The target was a DUF1033 family protein from Carnobacteriaceae.

Target sequence: MYQIFFTEGEYEPWWFFEDWQSLIIKKIDYPDLNDAKIAYREFTQELANQYPYQKEKEPYLAAYWCEEEMVYCESCEDDIQLFHGVMLLKDEKVLE

Starting minibinder sequence: SLYKKIENIFKSIHKSIQKLKNFFKKKFKETGPFLKEIADKILNFLIDELEKEYNRFKIEMAKETGDEDLLRFAKISLQ

This is the structural model for those sequences.
Amino acid sequence: MYQIFFTEGEYEPWWFFEDWQSLIIKKIDYPDLNDAKIAYREFTQELANQYPYQKEKEPYLAAYWCEEEMVYCESCEDDIQLFHGVMLLKDEKVLE
Amino acid sequence: SLYKKIENIFKSIHKSIQKLKNFFKKKFKETGPFLKEIADKILNFLIDELEKEYNRFKIEMAKETGDEDLLRFAKISLQ
Repeated sequence: MYQIFFTEGEYEPWWFFEDWQSLIIKKIDYPDLNDAKIAYREFTQELANQYPYQKEKEPYLAAYWCEEEMVYCESCEDDIQLFHGVMLLKDEKVLE
Repeated sequence: SLYKKIENIFKSIHKSIQKLKNFFKKKFKETGPFLKEIADKILNFLIDELEKEYNRFKIEMAKETGDEDLLRFAKISLQ
């Protein structure tokens, strides 16, 4: 099963810290890889139109942000950058 | 565990870099947009280097433990 995960949080999605799943705000399942690839491209293109900053990692990992959207970091005692992430995963693992 | 302790160090460094980016954003917003851009480039470079080091750490841990899932997560930035 292929999934597109949307994340929001203090980190780009590709760090995969132990608690990375807590950043997931939306999941869409795709039984077919080609459908998932098409959907990933469409979602990332839409986010690229909405946000001035972006970074991508192969395979199928992306982050989008703007300077105005921040999240309070209690350990920092300050606001820090909020990242919007998109990932295409297979069974919650990065594609080969 | 040692893995969690090291992971928390990387999280802490990432947060410190983001806090510095926010500090320079506020500091140079009105008086130094060029200096803000230079600071952003330096801090983004540090984030990229931190990511590379974290992925090398994950590869080392995966080799010692035989954790194939950890290895797969780590391969992202070593190409």

Every structure here was predicted, and every binding outcome was inferred from those structures rather than measured.

## Variant 1: Asn22Ser/Asp40Asn

In the starting design, the first reference, binder Asn22 lay against target Met70 and hydrogen-bonded to the Asp79 backbone, while binder Asp40 sat near the like-charged target Glu67. Predicted affinity was essentially unchanged. Ser22 kept the hydrogen bond but left Met70, which may have offset any relief from removing the charge.

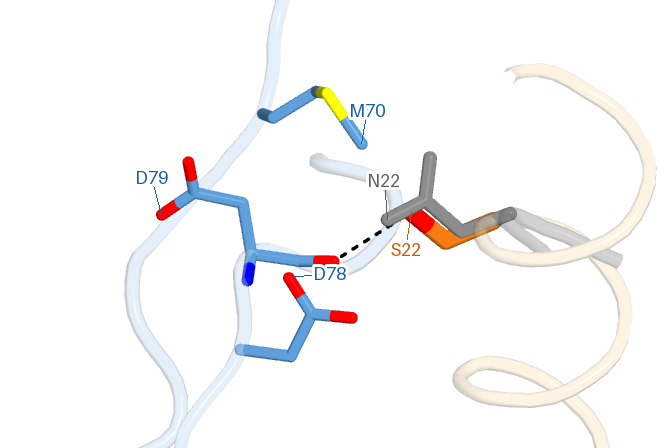
Asn22Ser near target Met70, Asp78 and Asp79, with the old side chain gray, the new one orange and target residues blue. The close-ups each come from a single predicted structure, whose polar contacts are dashed; the discussion ignores those that don't recur across predictions.

## Variant 2: Lys15Leu/Tyr54Phe

Binder Lys15 formed a salt bridge with target Glu10 and touched Cys73 and Cys76; binder Tyr54 rested on target Trp15 and Phe17. The pair was expected neither to help nor to hurt. Leu15 met target Cys73 and Ile80, perhaps trading charge pairing evenly for nonpolar contact, and Phe54 kept both aromatic partners.

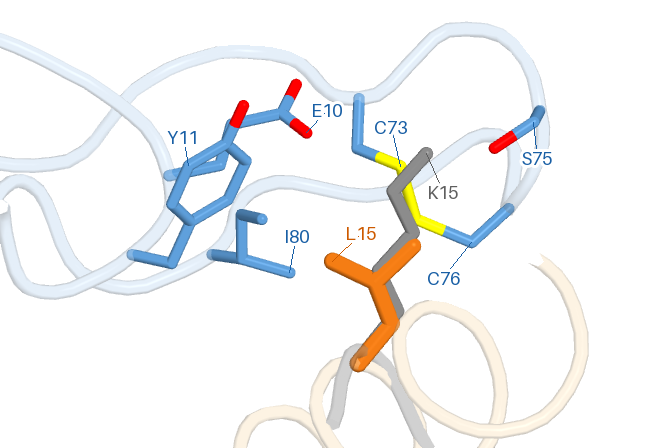
Lys15Leu near target Glu10, Cys73, Cys76 and Ile80.

## Variant 3: Leu50Phe/Ile76Asn

These mutations replaced Leu50, which touched target Trp15, and Ile76, which touched target Val94. Predicted affinity held steady. Phe50 only grazed Trp15 and Asn76 found no lasting partner, suggesting that neither original contact was essential.

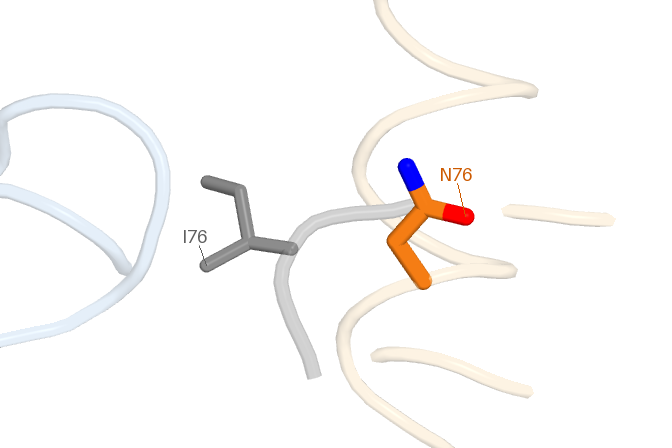
Ile76Asn, with the old binder overlaid on the new pose and no target residue near enough to draw.

## Variant 4: Ile42Phe/Ile76Ser

Binder Ile42, in helix 2, had no consistent target contact, whereas Ile76, in helix 3, met target Val94. This variant was expected to bind about as well as the reference. Phe42 also stayed off the target and Ser76 merely brushed target Glu58, again implying that Ile76 contributed little.

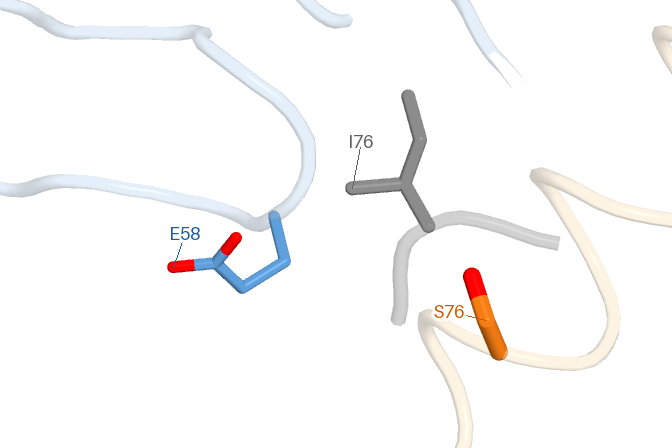
Ile76Ser near target Glu58, with the old binder overlaid on the new pose.

## Variant 5: Lys58Val/Ile76Trp

Lys58, which hydrogen-bonded to the backbone of target Trp15, was mutated along with Ile76, the neighbor of target Val94. No clear change in predicted affinity followed. Trp76 spread across target Trp14, Lys57, Leu61 and Val94, but Val58 lost the hydrogen bond and binder Phe73 left Val94. Gains and losses may have cancelled.

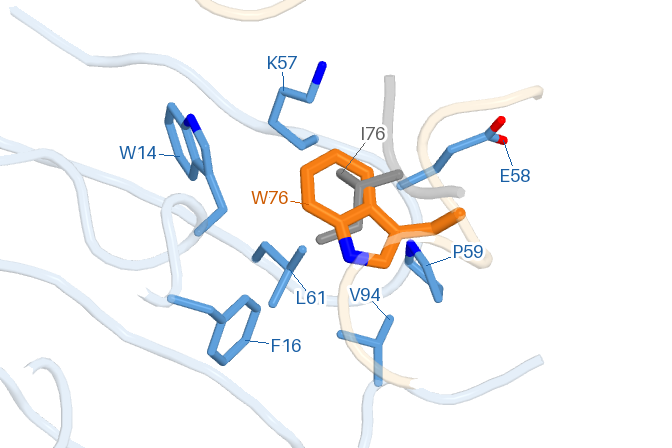
Ile76Trp among target Trp14, Lys57, Leu61 and Val94.

## Variant 6: Glu7Phe/Arg72Phe

Binder Glu7 touched target Phe17 and Glu18, bonding to the latter's backbone despite their like charges. Binder Arg72 touched target Lys93 and formed a salt bridge with Glu96. Predicted affinity stayed level. Phe7 made no stable contact and Phe72 simply leaned on Glu96, so the rings apparently added little.

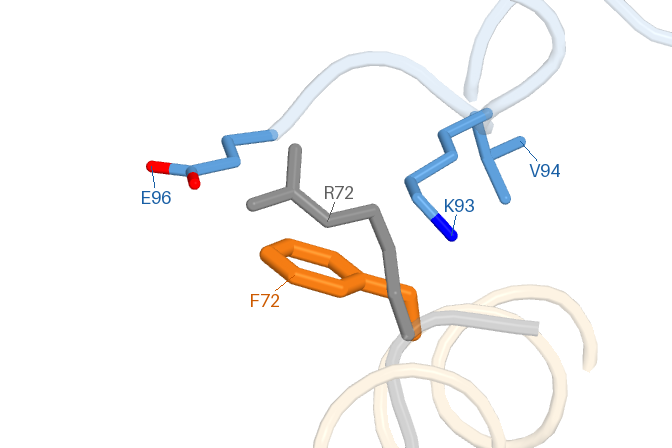
Arg72Phe beside target Lys93, Val94 and Glu96.

## Variant 7: Tyr54His/Ile76Met

In the reference, Tyr54 lay against target Trp15 and Phe17, and Ile76 against target Val94. The mutations were expected to make little difference. His54 retained both partners, suggesting that a smaller ring sufficed, and Met76 reached target Leu61 as well as Val94.

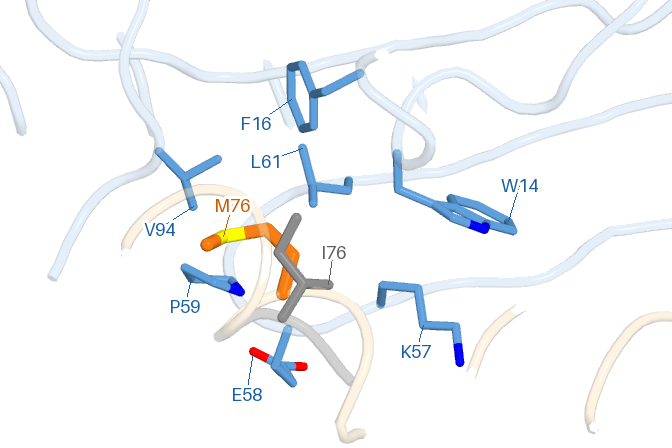
Ile76Met near target Leu61 and Val94.

## Variant 8: Lys11His/Lys58Ala

Binder Lys11 ran along target Tyr11 and Phe17 and paired with Asp19; binder Lys58 bonded to the target Trp15 backbone. Predicted affinity remained similar. His11 kept the aromatic contacts without the salt bridge, and Ala58 no longer reached the target. Both polar links seemed dispensable, as can happen where water competes for them.

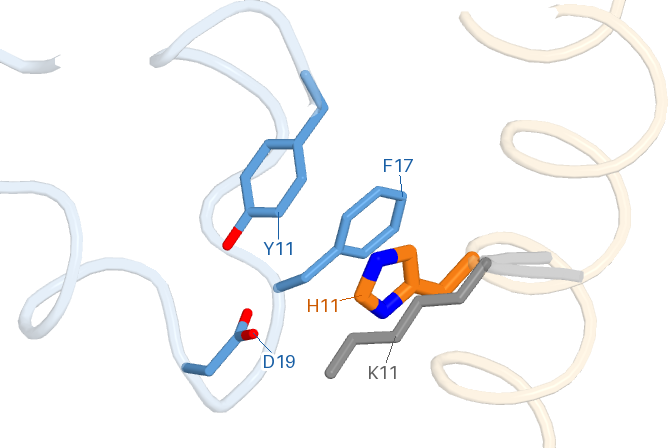
Lys11His beside target Tyr11, Phe17 and Asp19.

## Variant 9: His14Met/Lys15Asn

In binder helix 1, His14 touched target Tyr11 and Trp15 and hydrogen-bonded to Glu12. Its neighbor Lys15 paired with target Glu10 and touched Cys73 and Cys76. Predicted affinity decreased.

Met14 kept the aromatic contacts and added target Phe17, but lost the Glu12 bond. Asn15 exchanged the salt bridge for a hydrogen bond to target Ser75. Since variant 2 had tolerated losing that bridge, removing the hydrogen-bonding ring at position 14 was the likelier cause, though it was not tested alone.

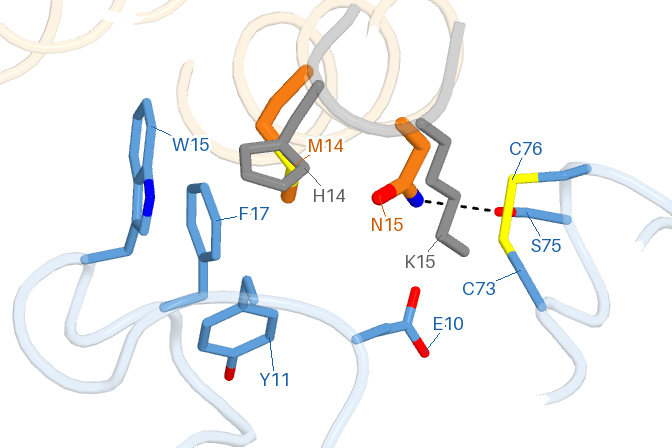
His14Met/Lys15Asn near target Glu10, Tyr11, Trp15, Phe17 and Ser75.

## Variant 10: Lys19Met/Phe73Gln

Binder Lys19 touched target Cys76 and bonded to its backbone, while binder Phe73 sat against target Phe16, Lys93 and Val94. The variant was expected to be a stronger binder and became the reference, carrying both mutations forward.

Met19 stayed on Cys76 without the hydrogen bond, Gln73 kept only Phe16, and binder Asp69 lost its salt bridge to Lys93. These contacts did not explain the gain.

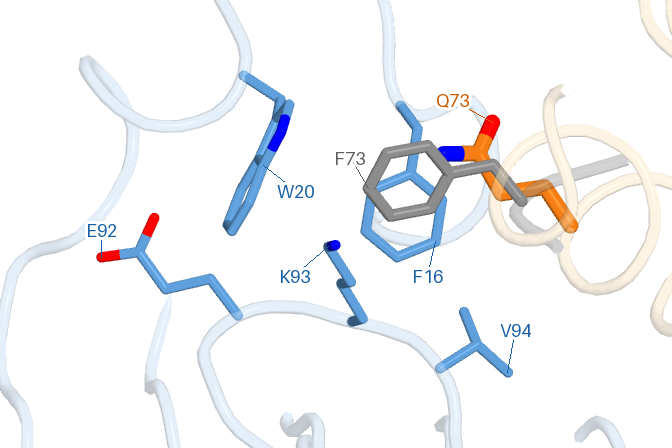
Phe73Gln near target Phe16, Lys93 and Val94.

## Variant 11: Phe10Met/Lys11Arg

Binder Phe10 only skimmed target Phe17; binder Lys11 touched target Tyr11 and Phe17 and paired with Asp19. Predicted affinity roughly matched the new reference. Met10 remained peripheral, while Arg11 bridged target Glu10 and Asp19. Binder Glu51 lost its salt bridge to target Lys55, possibly offsetting the addition.

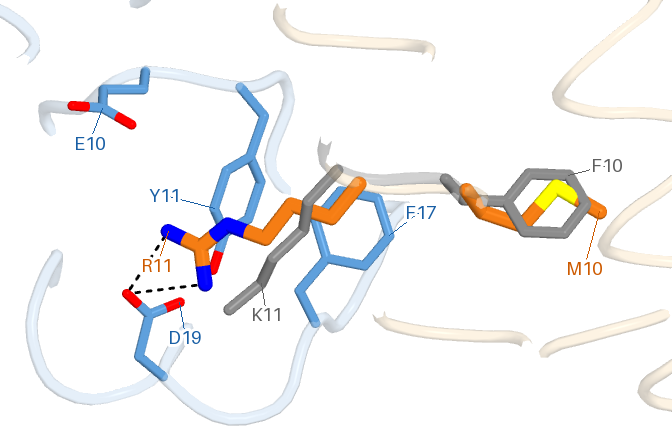
Phe10Met/Lys11Arg beside target Glu10, Tyr11, Phe17 and Asp19.

## Variant 12: Glu7Gln/Glu51Gln

Binder Glu7 lay against target Phe17 and Glu18. Binder Glu51 hydrogen-bonded to target Trp14, touched Trp15 and paired with Lys55 and Lys57. Neutralizing both left predicted affinity about where it was. Gln7 kept its contacts, and Gln51 hydrogen-bonded to Lys57. Reduced repulsion at one site may have balanced lost attraction at the other.

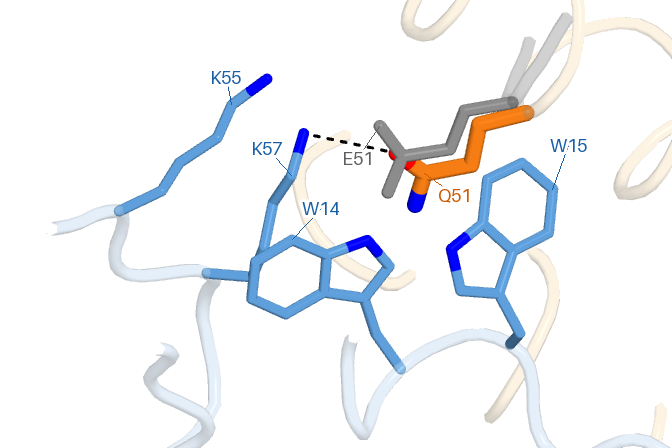
Glu51Gln among target Trp14, Trp15, Lys55 and Lys57.

## Variant 13: His14Tyr/Lys15Leu

Binder His14 touched target Tyr11 and Trp15 and bonded to Glu12. Binder Lys15 engaged target Glu10, Cys73, Ser75 and Cys76. Predicted affinity increased, and both mutations entered the reference.

Tyr14 preserved the histidine's contacts, including the Glu12 hydrogen bond, and reached target Phe17. Leu15 lay against Glu10 and Cys73. Met14 had also reached Phe17, so a ring with a hydrogen-bond donor plausibly suited this aromatic, acidic patch better than nonpolar bulk. A contribution from Leu15 could not be excluded.

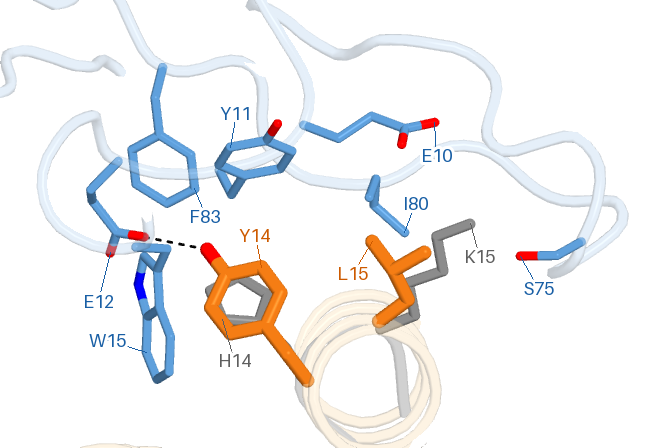
His14Tyr/Lys15Leu near target Glu10, Tyr11, Glu12 and Trp15.

## Variant 14: Tyr54Phe/Ser77Leu

Binder Tyr54 rested on target Trp15 and Phe17, and Ser77, near the end of helix 3, scarcely reached target Lys57. Together the mutations were expected to help, and this variant became the reference.

Phe54 kept the same partners. Leu77 nestled against target Phe16, Lys57 and Val94, with a backbone hydrogen bond to Lys57. Covering this largely nonpolar surface was the likelier source of the gain, since Tyr54Phe had been part of a neutral pair in variant 2, but neither mutation was isolated.

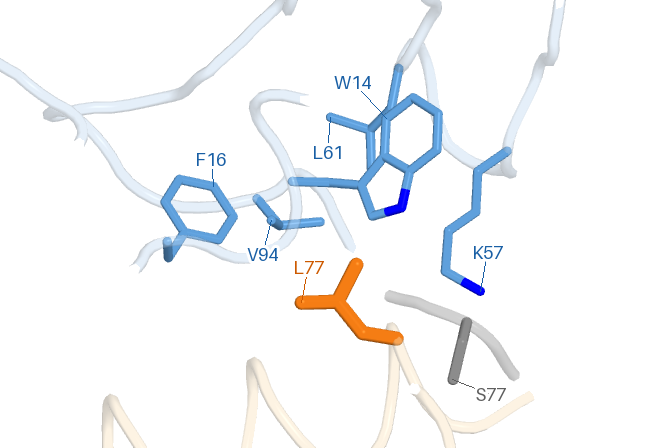
Ser77Leu near target Phe16, Lys57 and Val94, with the old binder overlaid on the new pose.

## Variant 15: Glu7Asp/Lys58Gln

Both original residues hydrogen-bonded to the target backbone, Glu7 at Glu18 and Lys58 at Trp15. The variant was expected to be neither a stronger nor a weaker binder. Asp7 kept its bond, while Gln58 only brushed target Trp15 and Phe16, further evidence that the lysine's bond was optional.

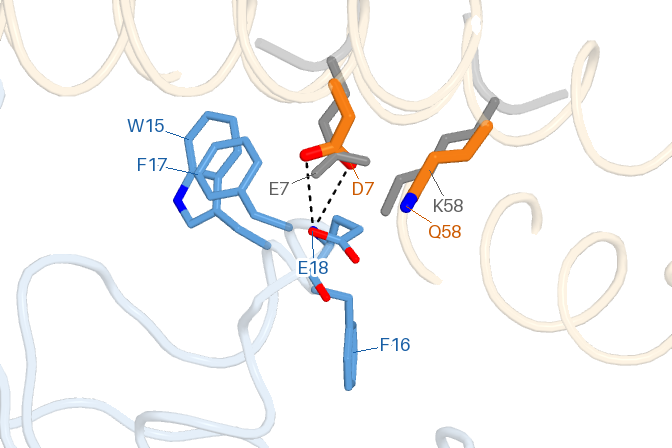
Glu7Asp/Lys58Gln beside target Trp15, Phe16, Phe17 and Glu18.

## Variant 16: Phe54Ile/Lys58Arg

In binder helix 2, Phe54 touched target Trp15 and Phe17, and Lys58 bonded to the Trp15 backbone. Predicted affinity showed no clear shift. Ile54 held both partners, suggesting that a ring was unnecessary there. Arg58 bonded to the backbones of target Trp15 and Phe16, while binder Glu7 lost its bond to target Glu18.

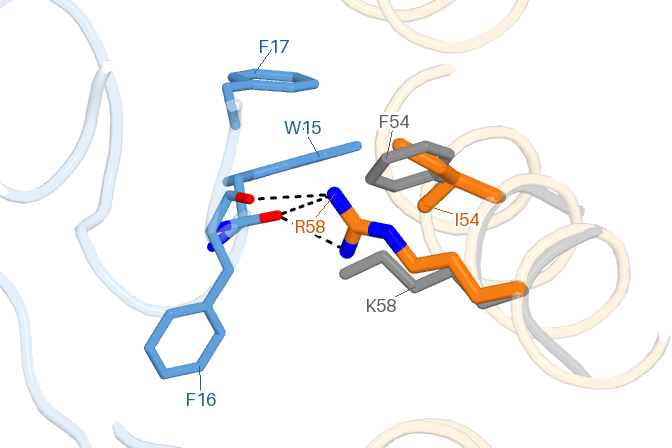
Phe54Ile/Lys58Arg beside target Trp15, Phe16 and Phe17.

## Variant 17: Lys25Glu/Lys36Ile

Both binder lysines engaged target Glu67, Lys25 by a hydrogen bond to its backbone and Lys36 by a salt bridge. Predicted affinity was about the same. Glu25 put a like charge near Glu67 and Ile36 made no lasting contact, so this site probably contributed little.

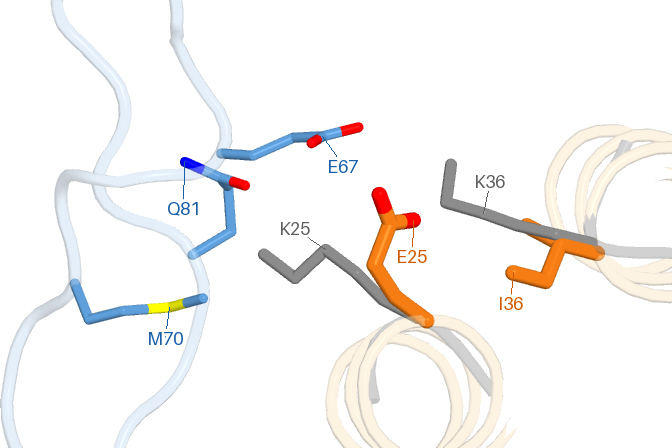
Lys25Glu/Lys36Ile near target Glu67, Met70 and Gln81.

## Variant 18: Met19Lys/Lys27Leu

Met19, which touched target Cys76, reverted to lysine, and Lys27, which had no regular target partner, became leucine. The expected effect on binding was negligible. Lys19 regained its bond to the Cys76 backbone and touched target Asp78; Leu27 stayed off the target. This hinted that Phe73Gln had mattered more in variant 10, although the surrounding sequence now differed.

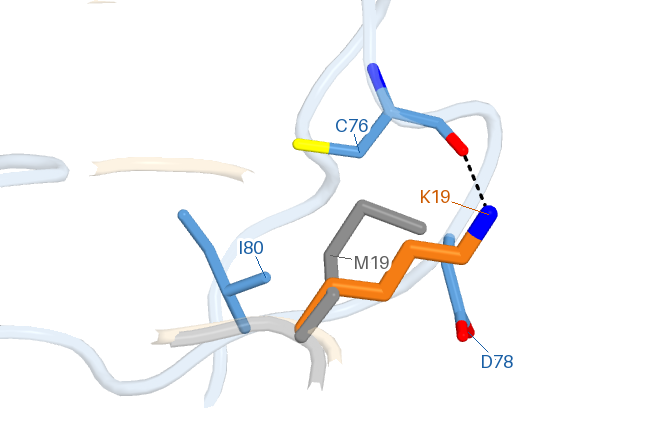
Met19Lys near target Cys76, Asp78 and Ile80.

## Variant 19: Lys25Glu/Lys58Phe

Binder Lys25 and Lys58 hydrogen-bonded to the backbones of target Glu67 and Trp15, respectively. This variant was expected to be a weaker binder, and the reference was retained.

Glu25 again sat near Glu67, which lost its salt bridge to binder Lys36, and Phe58 found no stable partner. Lys25Glu and several replacements of Lys58 had been tolerated in other pairs, so the cost may have come from phenylalanine specifically or from the combined losses.

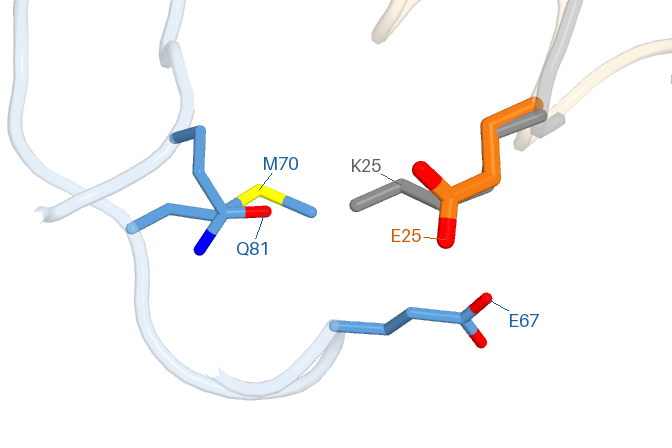
Lys25Glu near target Glu67, Met70 and Gln81.

## Final design

The best design was variant 14, which carried His14Tyr/Lys15Leu/Lys19Met/Tyr54Phe/Phe73Gln/Ser77Leu. It was expected to be a far stronger binder than the start, and its interface was predicted with confidence.

Final sequence: SLYKKIENIFKSIYLSIQMLKNFFKKKFKETGPFLKEIADKILNFLIDELEKEFNRFKIEMAKETGDEDLLRQAKILLQ

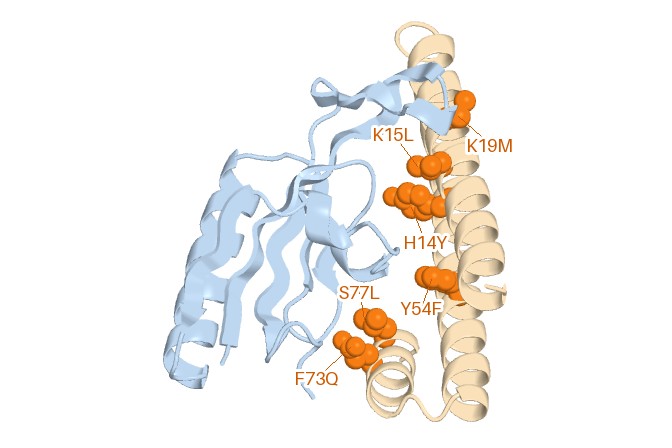
The final complex, with the target pale blue, the binder pale orange and side chains that differ from the start as orange spheres.

## What the predictions favored

The modelled interface centered on the target's aromatic stretch from Tyr11 to Phe17. The predictions favored a hydrogen-bonding ring at binder position 14, where tyrosine met target Tyr11, Glu12 and Trp15, and leucine at 77, against target Phe16, Lys57 and Val94. They also favored glutamine at 73, for unclear reasons. Each preference was inferred from paired mutations.

Binder position 54 covered target Trp15 and Phe17 with either a ring or isoleucine. Leucine at 15 and methionine or lysine at 19 suited the surface around target Cys73 and Cys76. Binder Lys11 and Glu51 complemented target Asp19 and Lys57, although individual salt bridges were often replaceable, and extra bulk at binder position 76 brought no evident benefit.

The combinations to avoid, according to the predictions, were methionine at 14 with asparagine at 15, which gave up the polar links to target Glu12 and Glu10, and glutamate at 25, beside target Glu67, with phenylalanine at 58.